Target, an Imm26 family immunity protein from Gammaproteobacteria: MSMSRTIVKPGDVYSVPLEDGRYSYAQALESPEFAFFDVATETELTAEEAISHPLMFRIWVHKSSLKTWNKLGKVPISEQLSKQVPRFKQNALNGKLSIYINGQETPASLDEVRGLECAAVWEGSHILSRIRDHLAGQENLWVSSMQPKQKG

Starting design, a 68-residue minibinder: MSKKKEKLIEELAELLDEIENKYLGEENPELSQIVRQLRFYTIKPQSEKELKELIKFAKKIKKYLEKQ

Computed backbone of the complex, before any changes:
Amino acid sequence: MSMSRTIVKPGDVYSVPLEDGRYSYAQALESPEFAFFDVATETELTAEEAISHPLMFRIWVHKSSLKTWNKLGKVPISEQLSKQVPRFKQNALNGKLSIYINGQETPASLDEVRGLECAAVWEGSHILSRIRDHLAGQENLWVSSMQPKQKG
Amino acid sequence: MSKKKEKLIEELAELLDEIENKYLGEENPELSQIVRQLRFYTIKPQSEKELKELIKFAKKIKKYLEKQ
């Protein structure tokens, strides 16, 4: 048996060890996107139980992050989560903003991108930090660093 | 996708992995932000010209970090 070689398929649900004795949960969407659910438990939930909780956030995940995650099963992706969501991009050199959705990139203002997730790929330790801060009702350093910025 | 474009994407991804693994972004949130955003282009790649510019940029970051 080889549990470490499972390929990620849309609908796969994972427990995400938080390294504090709790688990949170994620469902694979269209690669490499995952939905994270607003729940943490000391004992692993079933896949169906995990995805019944409200959405915490949806992000693109670097493949190395899954090294510590455990596959729970596969559950159909909800209609809401099957839809593409807008994200913003900000050019690191000139500060220009755009909205990215459905493979399309459109120039945008700061007001138009306010509240959108950044078009960025997250890795494991930063994901865990974000989850723990959210559950504690605290601001997350990595999320704060990714906010759209006014031109200098 | 052309073989040349695929090779550029692999080169960019490798550079970003090296930067992250060697210089741990937890101590530098601005650098971590940049790396996360650049990884977007390994998933939703741009033109060969743009990929070459991004690779050049990533190499400059790596060189700067090697001096610290």
């Amino acid at each position: 048996m080889s549990m470490s070689r499972t390929i990620v398929k849309p609908g796969d649900v994972y427990s995400v060890p938080l390294e504090d004795g709790r688990y949170s949960y994620a469902q694979a969407l269209e690669s490499p996107e995952f939905a994270f659910f607003d729940v943490a438990t000391e004992t692993e939930l079933t896949a169906e139980e995990a995805i019944s909780h409200p959405l915490m956030f949806r992000i693109w995940v670097h493949k190395s992050s899954l090294k510590t995650w455990n596959k729970l099963g596969k559950v159909p992706i909800s209609e809401q989560l099957s839809k593409q969501v807008p994200r913003f991009k900000q050019n690191a050199l000139n500060g220009k903003l755009s909205i990215y959705i459905n493979g399309q990139e459109t120039p945008a203002s700061l007001d138009e991108v306010r509240g959108l997730e950044c078009a960025a790929v997250w890795e494991g330790s930063h994901i865990l930090s974000r989850i723990r801060d959210h559950l504690a009702g605290q601001e997350n350093l990595w999320v704060s660093s990714m906010q759209p910025k006014q031109k200098g | 996708m052309s073989k040349k474009k695929e090779k550029l994407i692999e080169e960019l991804a490798e550079l970003l992995d090296e930067i992250e693994n060697k210089y741990l972004g937890e101590e530098n949130p601005e650098l971590s932000q940049i790396v996360r955003q650049l990884r977007f282009y390994t998933i939703k790649p741009q033109s060969e010209k743009e990929l070459k510019e991004l690779i050049k940029f990533a190499k400059k970051i790596k060189k700067y970090l090697e001096k610290q």

The binder's second helix lay across a largely hydrophobic site, running from the target's Trp142 and Met146 past Val121 to Trp60 and Tyr100. The target's His62, Lys89 and His126 offered hydrogen bonds. None of these binders was made or assayed; all structures and outcomes are predictions.

## Mutant 1: position 36

The first edit changed binder arginine 36 to methionine. The arginine had hydrogen-bonded to target His126 and rested against Val121, Trp122, Trp142 and Met146. Predicted binding was stronger, and this mutant became the incumbent, the design on which further edits were made.

Met36 kept a backbone hydrogen bond to target Val121 and nestled among Trp122, His126, Trp142 and Met146. These mostly nonpolar surroundings probably suited an uncharged chain.

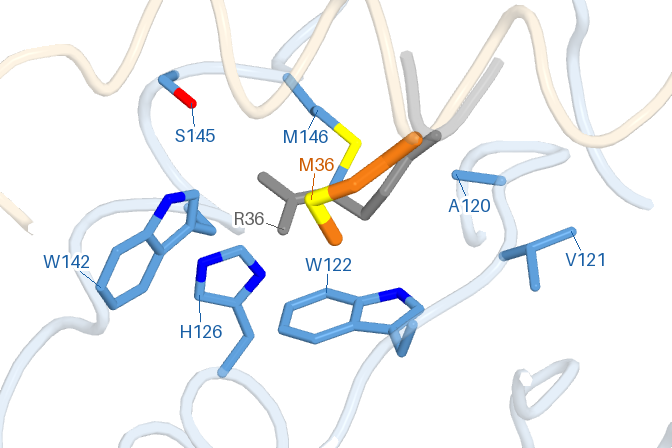
Arginine 36 (gray) to methionine (orange), with target residues in blue, including Val121, Trp122 and Trp142. Throughout, dashed lines are the polar contacts of just the one model drawn; the text counts only contacts that most of the models share.

## Mutant 2: position 39

Arginine 39, which touched target His62 and Val121, was changed to tryptophan. The predicted effect was negative. The ring reached the same partners, but binder Ile43 lost a contact with target Trp60, perhaps because the bulk shifted the helix.

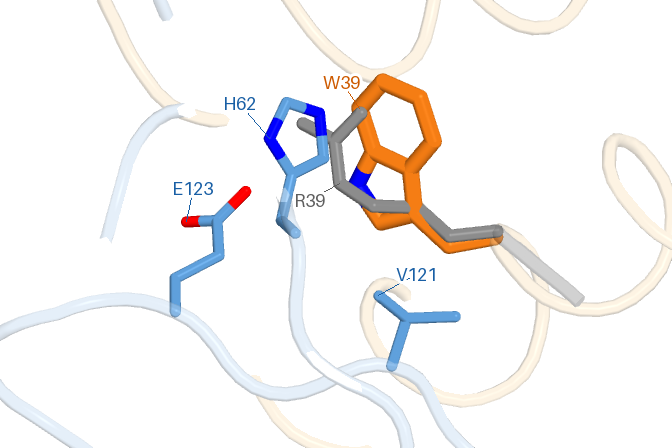
Arginine 39 to tryptophan, beside target His62, Val121 and Glu123.

## Mutant 3: positions 40 and 57

Phenylalanine 40 to tryptophan came with phenylalanine 57 to valine. The first ring had met target Trp60, Lys89, Tyr100 and Ala119, the second Ala92 and Leu93. The mutant was predicted to bind worse.

Trp40 found no new partners, and Val57 lost target Ala92. Either crowding at 40 or shorter reach at 57 could have been responsible.

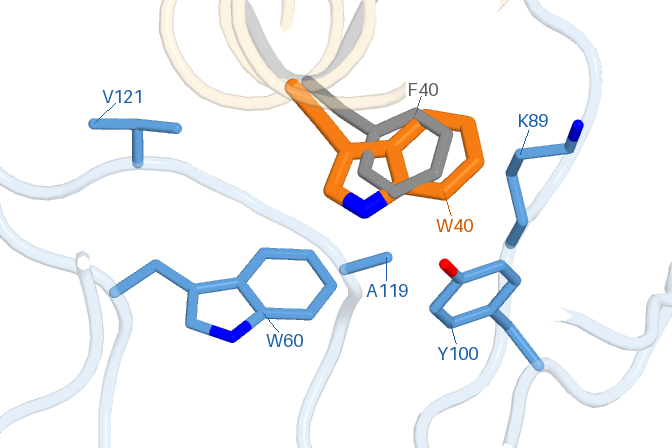
Phenylalanine 40 to tryptophan, among target Trp60, Lys89 and Tyr100.

## Mutant 4: positions 22 and 44

The edits were lysine 22 to leucine, in the first helix, and lysine 44 to phenylalanine, in a loop. Lys22 had no stable target contact, and Lys44 only grazed target Tyr100. The modelled interface improved, and both edits were kept.

Phe44 settled against target Pro32 and Trp60, while Leu22 stayed off the interface. Covering those nonpolar rings was the likelier cause, although neither edit was tried alone.

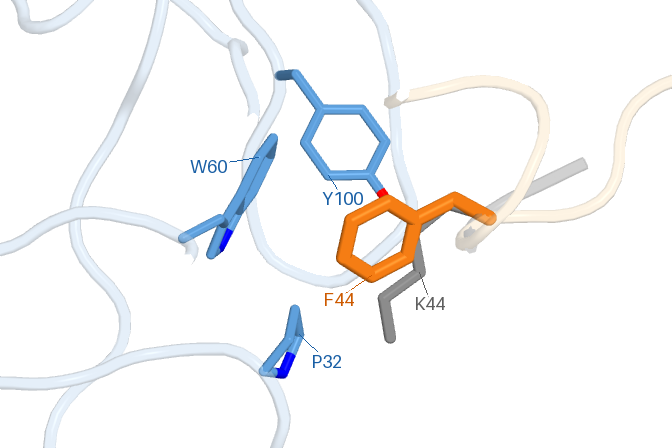
Lysine 44 to phenylalanine, with target Pro32, Trp60 and Tyr100.

## Mutant 5: positions 27 and 40

Glutamate 27 to tyrosine altered a loop residue lying on target Trp142, while phenylalanine 40 to leucine replaced the ring against target Trp60, Lys89 and Tyr100. Predicted binding was weaker.

Tyr27 traded target Trp142 for Leu141, and Leu40 traded target Tyr100 for Ala119. Losing either aromatic partner may have mattered.

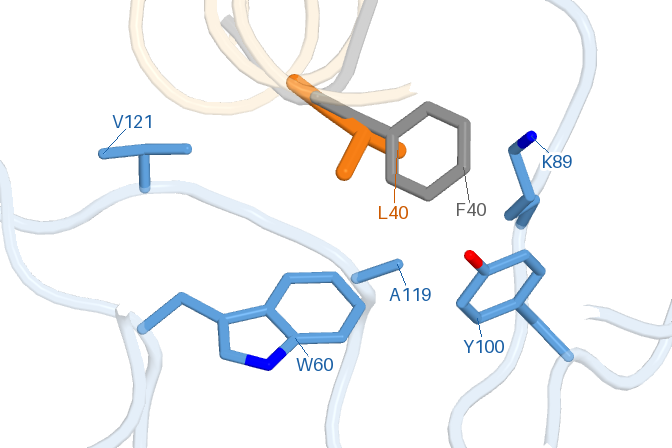
Phenylalanine 40 to leucine, near target Trp60, Tyr100 and Ala119.

## Mutant 6: positions 27, 36, 39 and 40

This mutant combined glutamate 27 to methionine, methionine 36 to leucine, arginine 39 to tyrosine and phenylalanine 40 to leucine. The old residues spanned the site from target Trp142 through Val121 to Trp60. The predicted effect was strongly negative.

No reliable binding arrangement emerged, so contacts could not explain the result. Reshaping three central side chains together may have spoiled the fit.

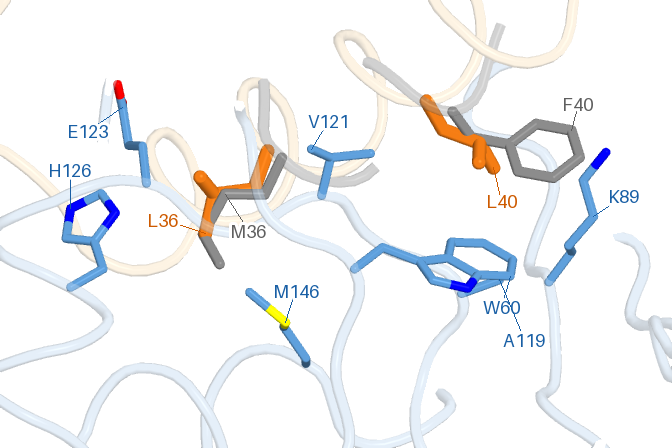
Methionine 36 to leucine and phenylalanine 40 to leucine, with target Trp60, Val121 and Met146.

## Mutant 7: positions 20 and 33

Glutamate 20 to lysine was paired with glutamine 33 to glycine. Glu20 had brushed target Glu123, and Gln33 had leaned on target Ser145 and Met146. This mutant was predicted to bind better and became the incumbent.

Lys20 formed a salt bridge with target Glu123, while Gly33 kept only faint contacts. Binder Glu27 and the Pro29 backbone gained hydrogen bonds to target His126 and Ser145, respectively. Pairing opposite charges plausibly helped, and glycine may have let the helix settle.

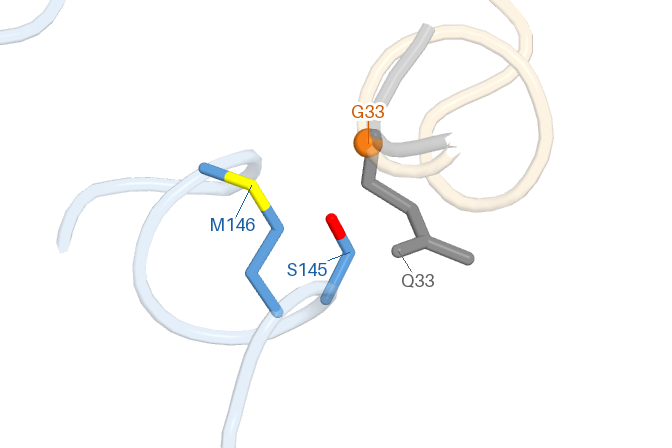
Glutamine 33 to glycine, beside target Ser145 and Met146.

## Mutant 8: position 30

Glutamate 30, which skimmed target Ser145 and Lys149, was changed to arginine. Predicted binding was essentially unchanged, and the incumbent stayed. Arg30 only grazed target Ser145, suggesting a peripheral position, though binder Glu27 lost its bond to target His126.

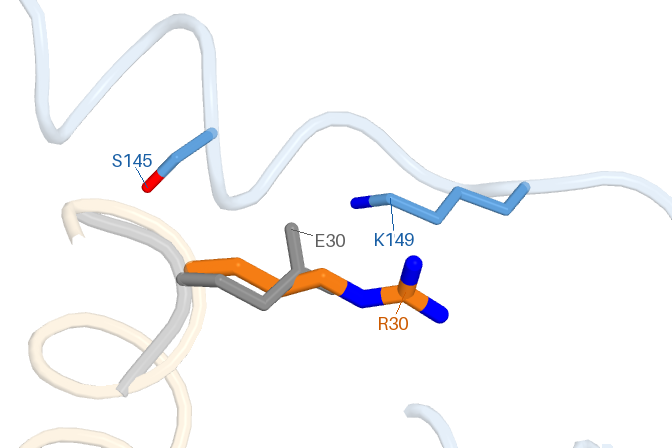
Glutamate 30 to arginine, near target Ser145 and Lys149.

## Mutant 9: positions 29, 37, 41 and 54

The edits were proline 29 to serine, glutamine 37 to glycine, tyrosine 41 to arginine and leucine 54 to glutamine. In order, the old residues had touched target Leu141 and Ser145, Cys118 and Met146, Lys89, and Leu93. Predicted binding was far weaker.

The binder could not be placed with confidence. A second glycine may have loosened the helix, or Arg41 may have repelled target Lys89.

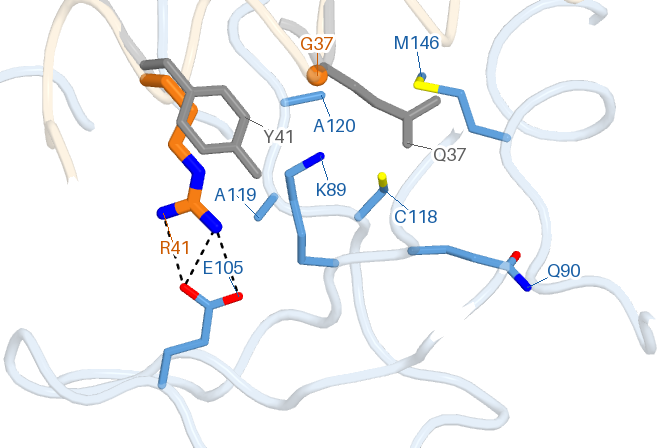
Glutamine 37 to glycine and tyrosine 41 to arginine, with target Lys89, Cys118 and Met146.

## Mutant 10: position 44

Phenylalanine 44 to arginine replaced the ring lying on target Pro32 and Trp60. The modelled interface deteriorated.

Arg44 reached target Tyr100 and formed a salt bridge with Glu105, but sat near the target's positive Lys89. The bridge apparently could not repay that repulsion and the lost ring packing.

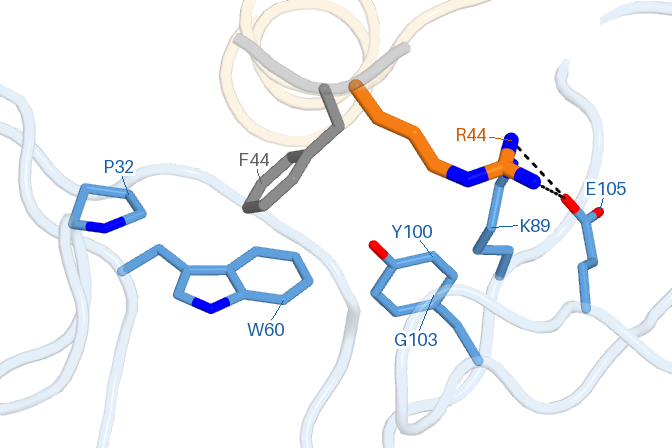
Phenylalanine 44 to arginine, among target Pro32, Trp60, Lys89 and Glu105.

## Mutant 11: positions 37 and 40

Glutamine 37 to isoleucine accompanied phenylalanine 40 to leucine. Gln37 had touched target Cys118 and Met146, and Phe40 target Trp60, Lys89 and Tyr100. The mutant was predicted to bind much worse.

Ile37 kept both partners, Leu40 again swapped target Tyr100 for Ala119, and binder Glu27 slipped off target Trp142. These modest shifts did not fully explain so large a drop.

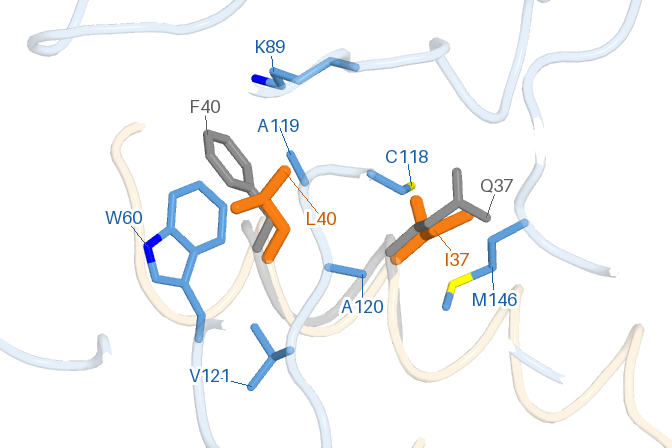
Glutamine 37 to isoleucine and phenylalanine 40 to leucine, with target Trp60, Cys118 and Met146.

## Mutant 12: positions 27, 40, 44 and 57

Here glutamate 27 went to leucine, phenylalanine 40 to tyrosine, phenylalanine 44 to arginine and phenylalanine 57 to lysine. Glu27 had engaged target His126 and Trp142, while the rings' target partners included Pro32, Trp60, Tyr100 and Leu93. The predicted effect was negative.

Tyr40 hydrogen-bonded to target Glu105, and Arg44 to the backbone of target Gly103. However, Leu27 disengaged and Lys57 left target Leu93. The new polar bonds seemingly did not offset the lost packing.

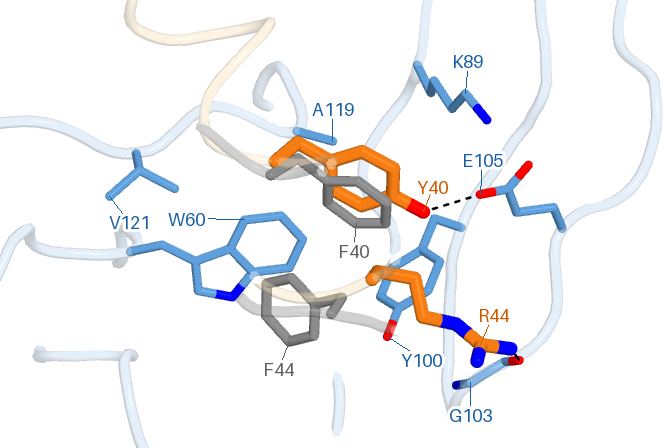
Phenylalanine 40 to tyrosine and phenylalanine 44 to arginine, near target Trp60, Gly103 and Glu105.

## Mutant 13: positions 27, 29, 37 and 43

This mutant carried glutamate 27 to methionine, proline 29 to lysine, glutamine 37 to valine and isoleucine 43 to phenylalanine. The first three had lined the target helix from Leu141 to Met146, and Ile43 had touched target Pro32 and Val121. Predicted binding was weaker.

Lys29 added target Trp142 and Phe43 added target His62, but Val37 lost target Cys118. Hydrogen bonds to target His126 and Ser145 also vanished, and these losses may have outweighed the gains.

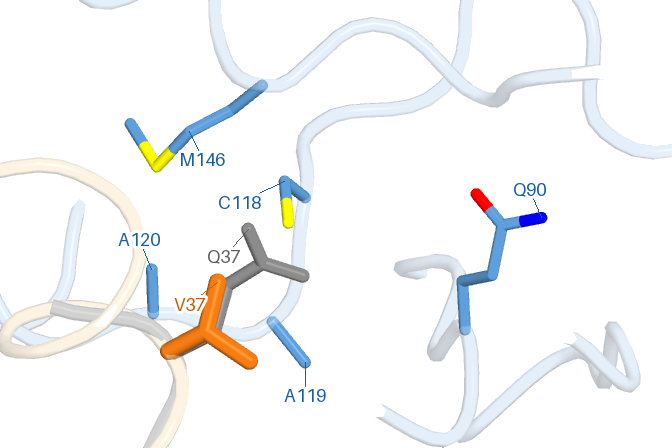
Glutamine 37 to valine, beside target Cys118 and Met146.

## Mutant 14: positions 36, 37, 40 and 44

The edits were methionine 36 to serine, glutamine 37 to proline, phenylalanine 40 to proline and phenylalanine 44 to isoleucine. The old side chains had covered the target from Trp122 and Met146 to Pro32 and Trp60. The modelled interface deteriorated sharply, leaving no trustworthy placement. The prolines probably disrupted the helix, on top of the loss of hydrophobic bulk.

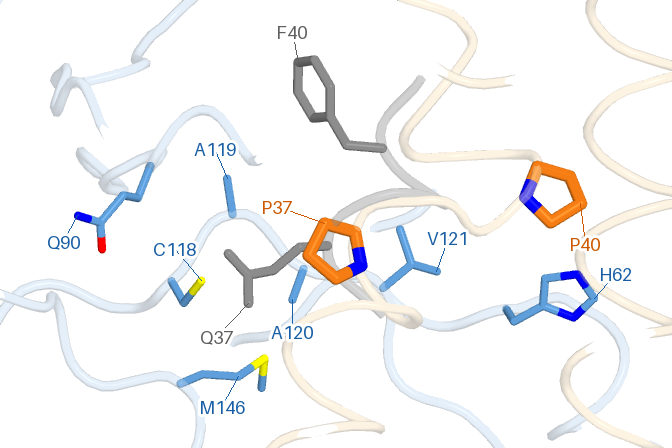
Glutamine 37 to proline and phenylalanine 40 to proline, overlaid on the incumbent's pose near target Cys118, Val121 and Met146.

## Mutant 15: positions 7, 34, 54 and 57

Lysine 7 to arginine and isoleucine 34 to leucine altered residues without lasting target contacts. Alongside them, leucine 54 to methionine and phenylalanine 57 to leucine altered third-helix residues on target Leu93. The predicted effect was positive, and all four edits entered the incumbent.

Met54 and Leu57 still held target Leu93, and Leu34 brushed Ala92. Binder Met36 regained target His126 and Trp142, and Phe40 regained target Ala119. The binder may have seated more snugly, though no single edit could be credited.

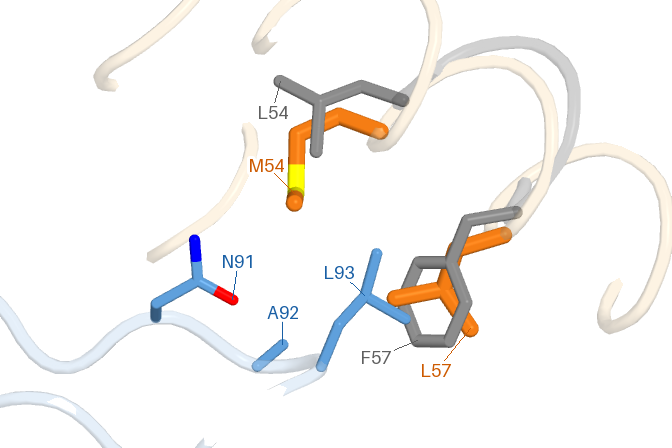
Leucine 54 to methionine and phenylalanine 57 to leucine, with target Asn91, Ala92 and Leu93.

## Mutant 16: position 24

Leucine 24 to lysine changed a loop residue off the interface. The predicted effect was about neutral, and the edit was not kept. Lys24 also stayed clear of the target, which probably limited its influence, although binder Ser32 and Leu57 lost their contacts.

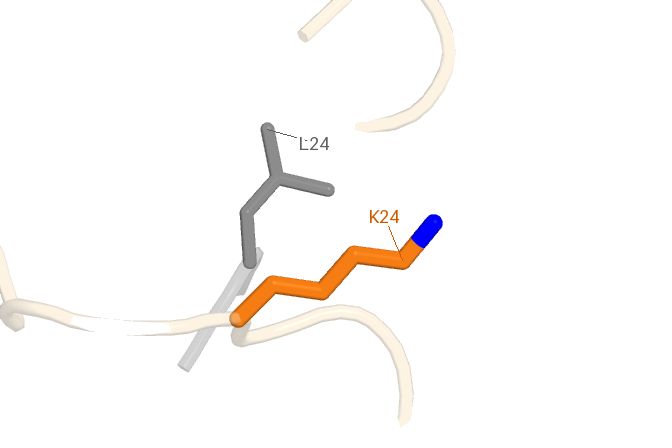
Leucine 24 to lysine, with no target residue near enough to show.

## What the predictions favor

Mutant 15 was the best design overall, predicted to bind far better than the start. It also carried the edits of mutants 1, 4 and 7.

Its sequence: MSKKKERLIEELAELLDEIKNLYLGEENPELSGLVMQLRFYTIFPQSEKELKEMIKLAKKIKKYLEKQ

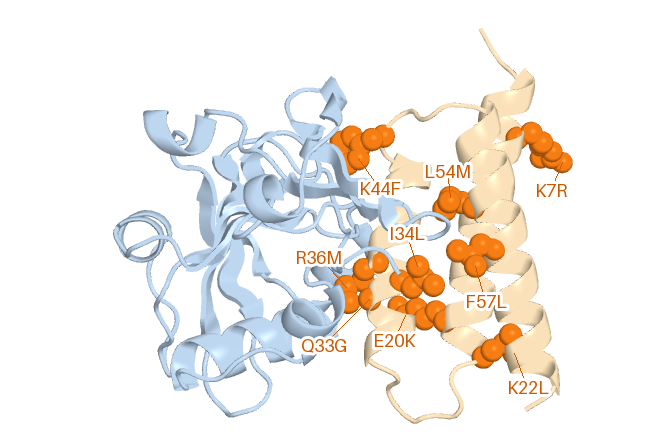
The final complex, with the target pale blue, the binder pale orange and side chains that differ from the start as orange spheres.

The predictions favor an intact second helix with a hydrophobic center: methionine at binder position 36 against target Trp122, Trp142 and Met146, and phenylalanine at 40 against target Trp60 and Tyr100. They also favor phenylalanine at loop position 44 over target Pro32 and Trp60, and nonpolar chains at 54 and 57 on target Leu93. Around this center, the best model paired binder Lys20 and Arg39 with target Glu123, and binder Glu27 with target His126.

The predictions argue against arginine at 36 or 44, tryptophan at 39 and, probably, prolines in mid-helix. Every mutant that replaced binder Glu27, Gln37 or Phe40 was predicted to bind worse. Those edits never came alone, but keeping all three residues is the safer choice.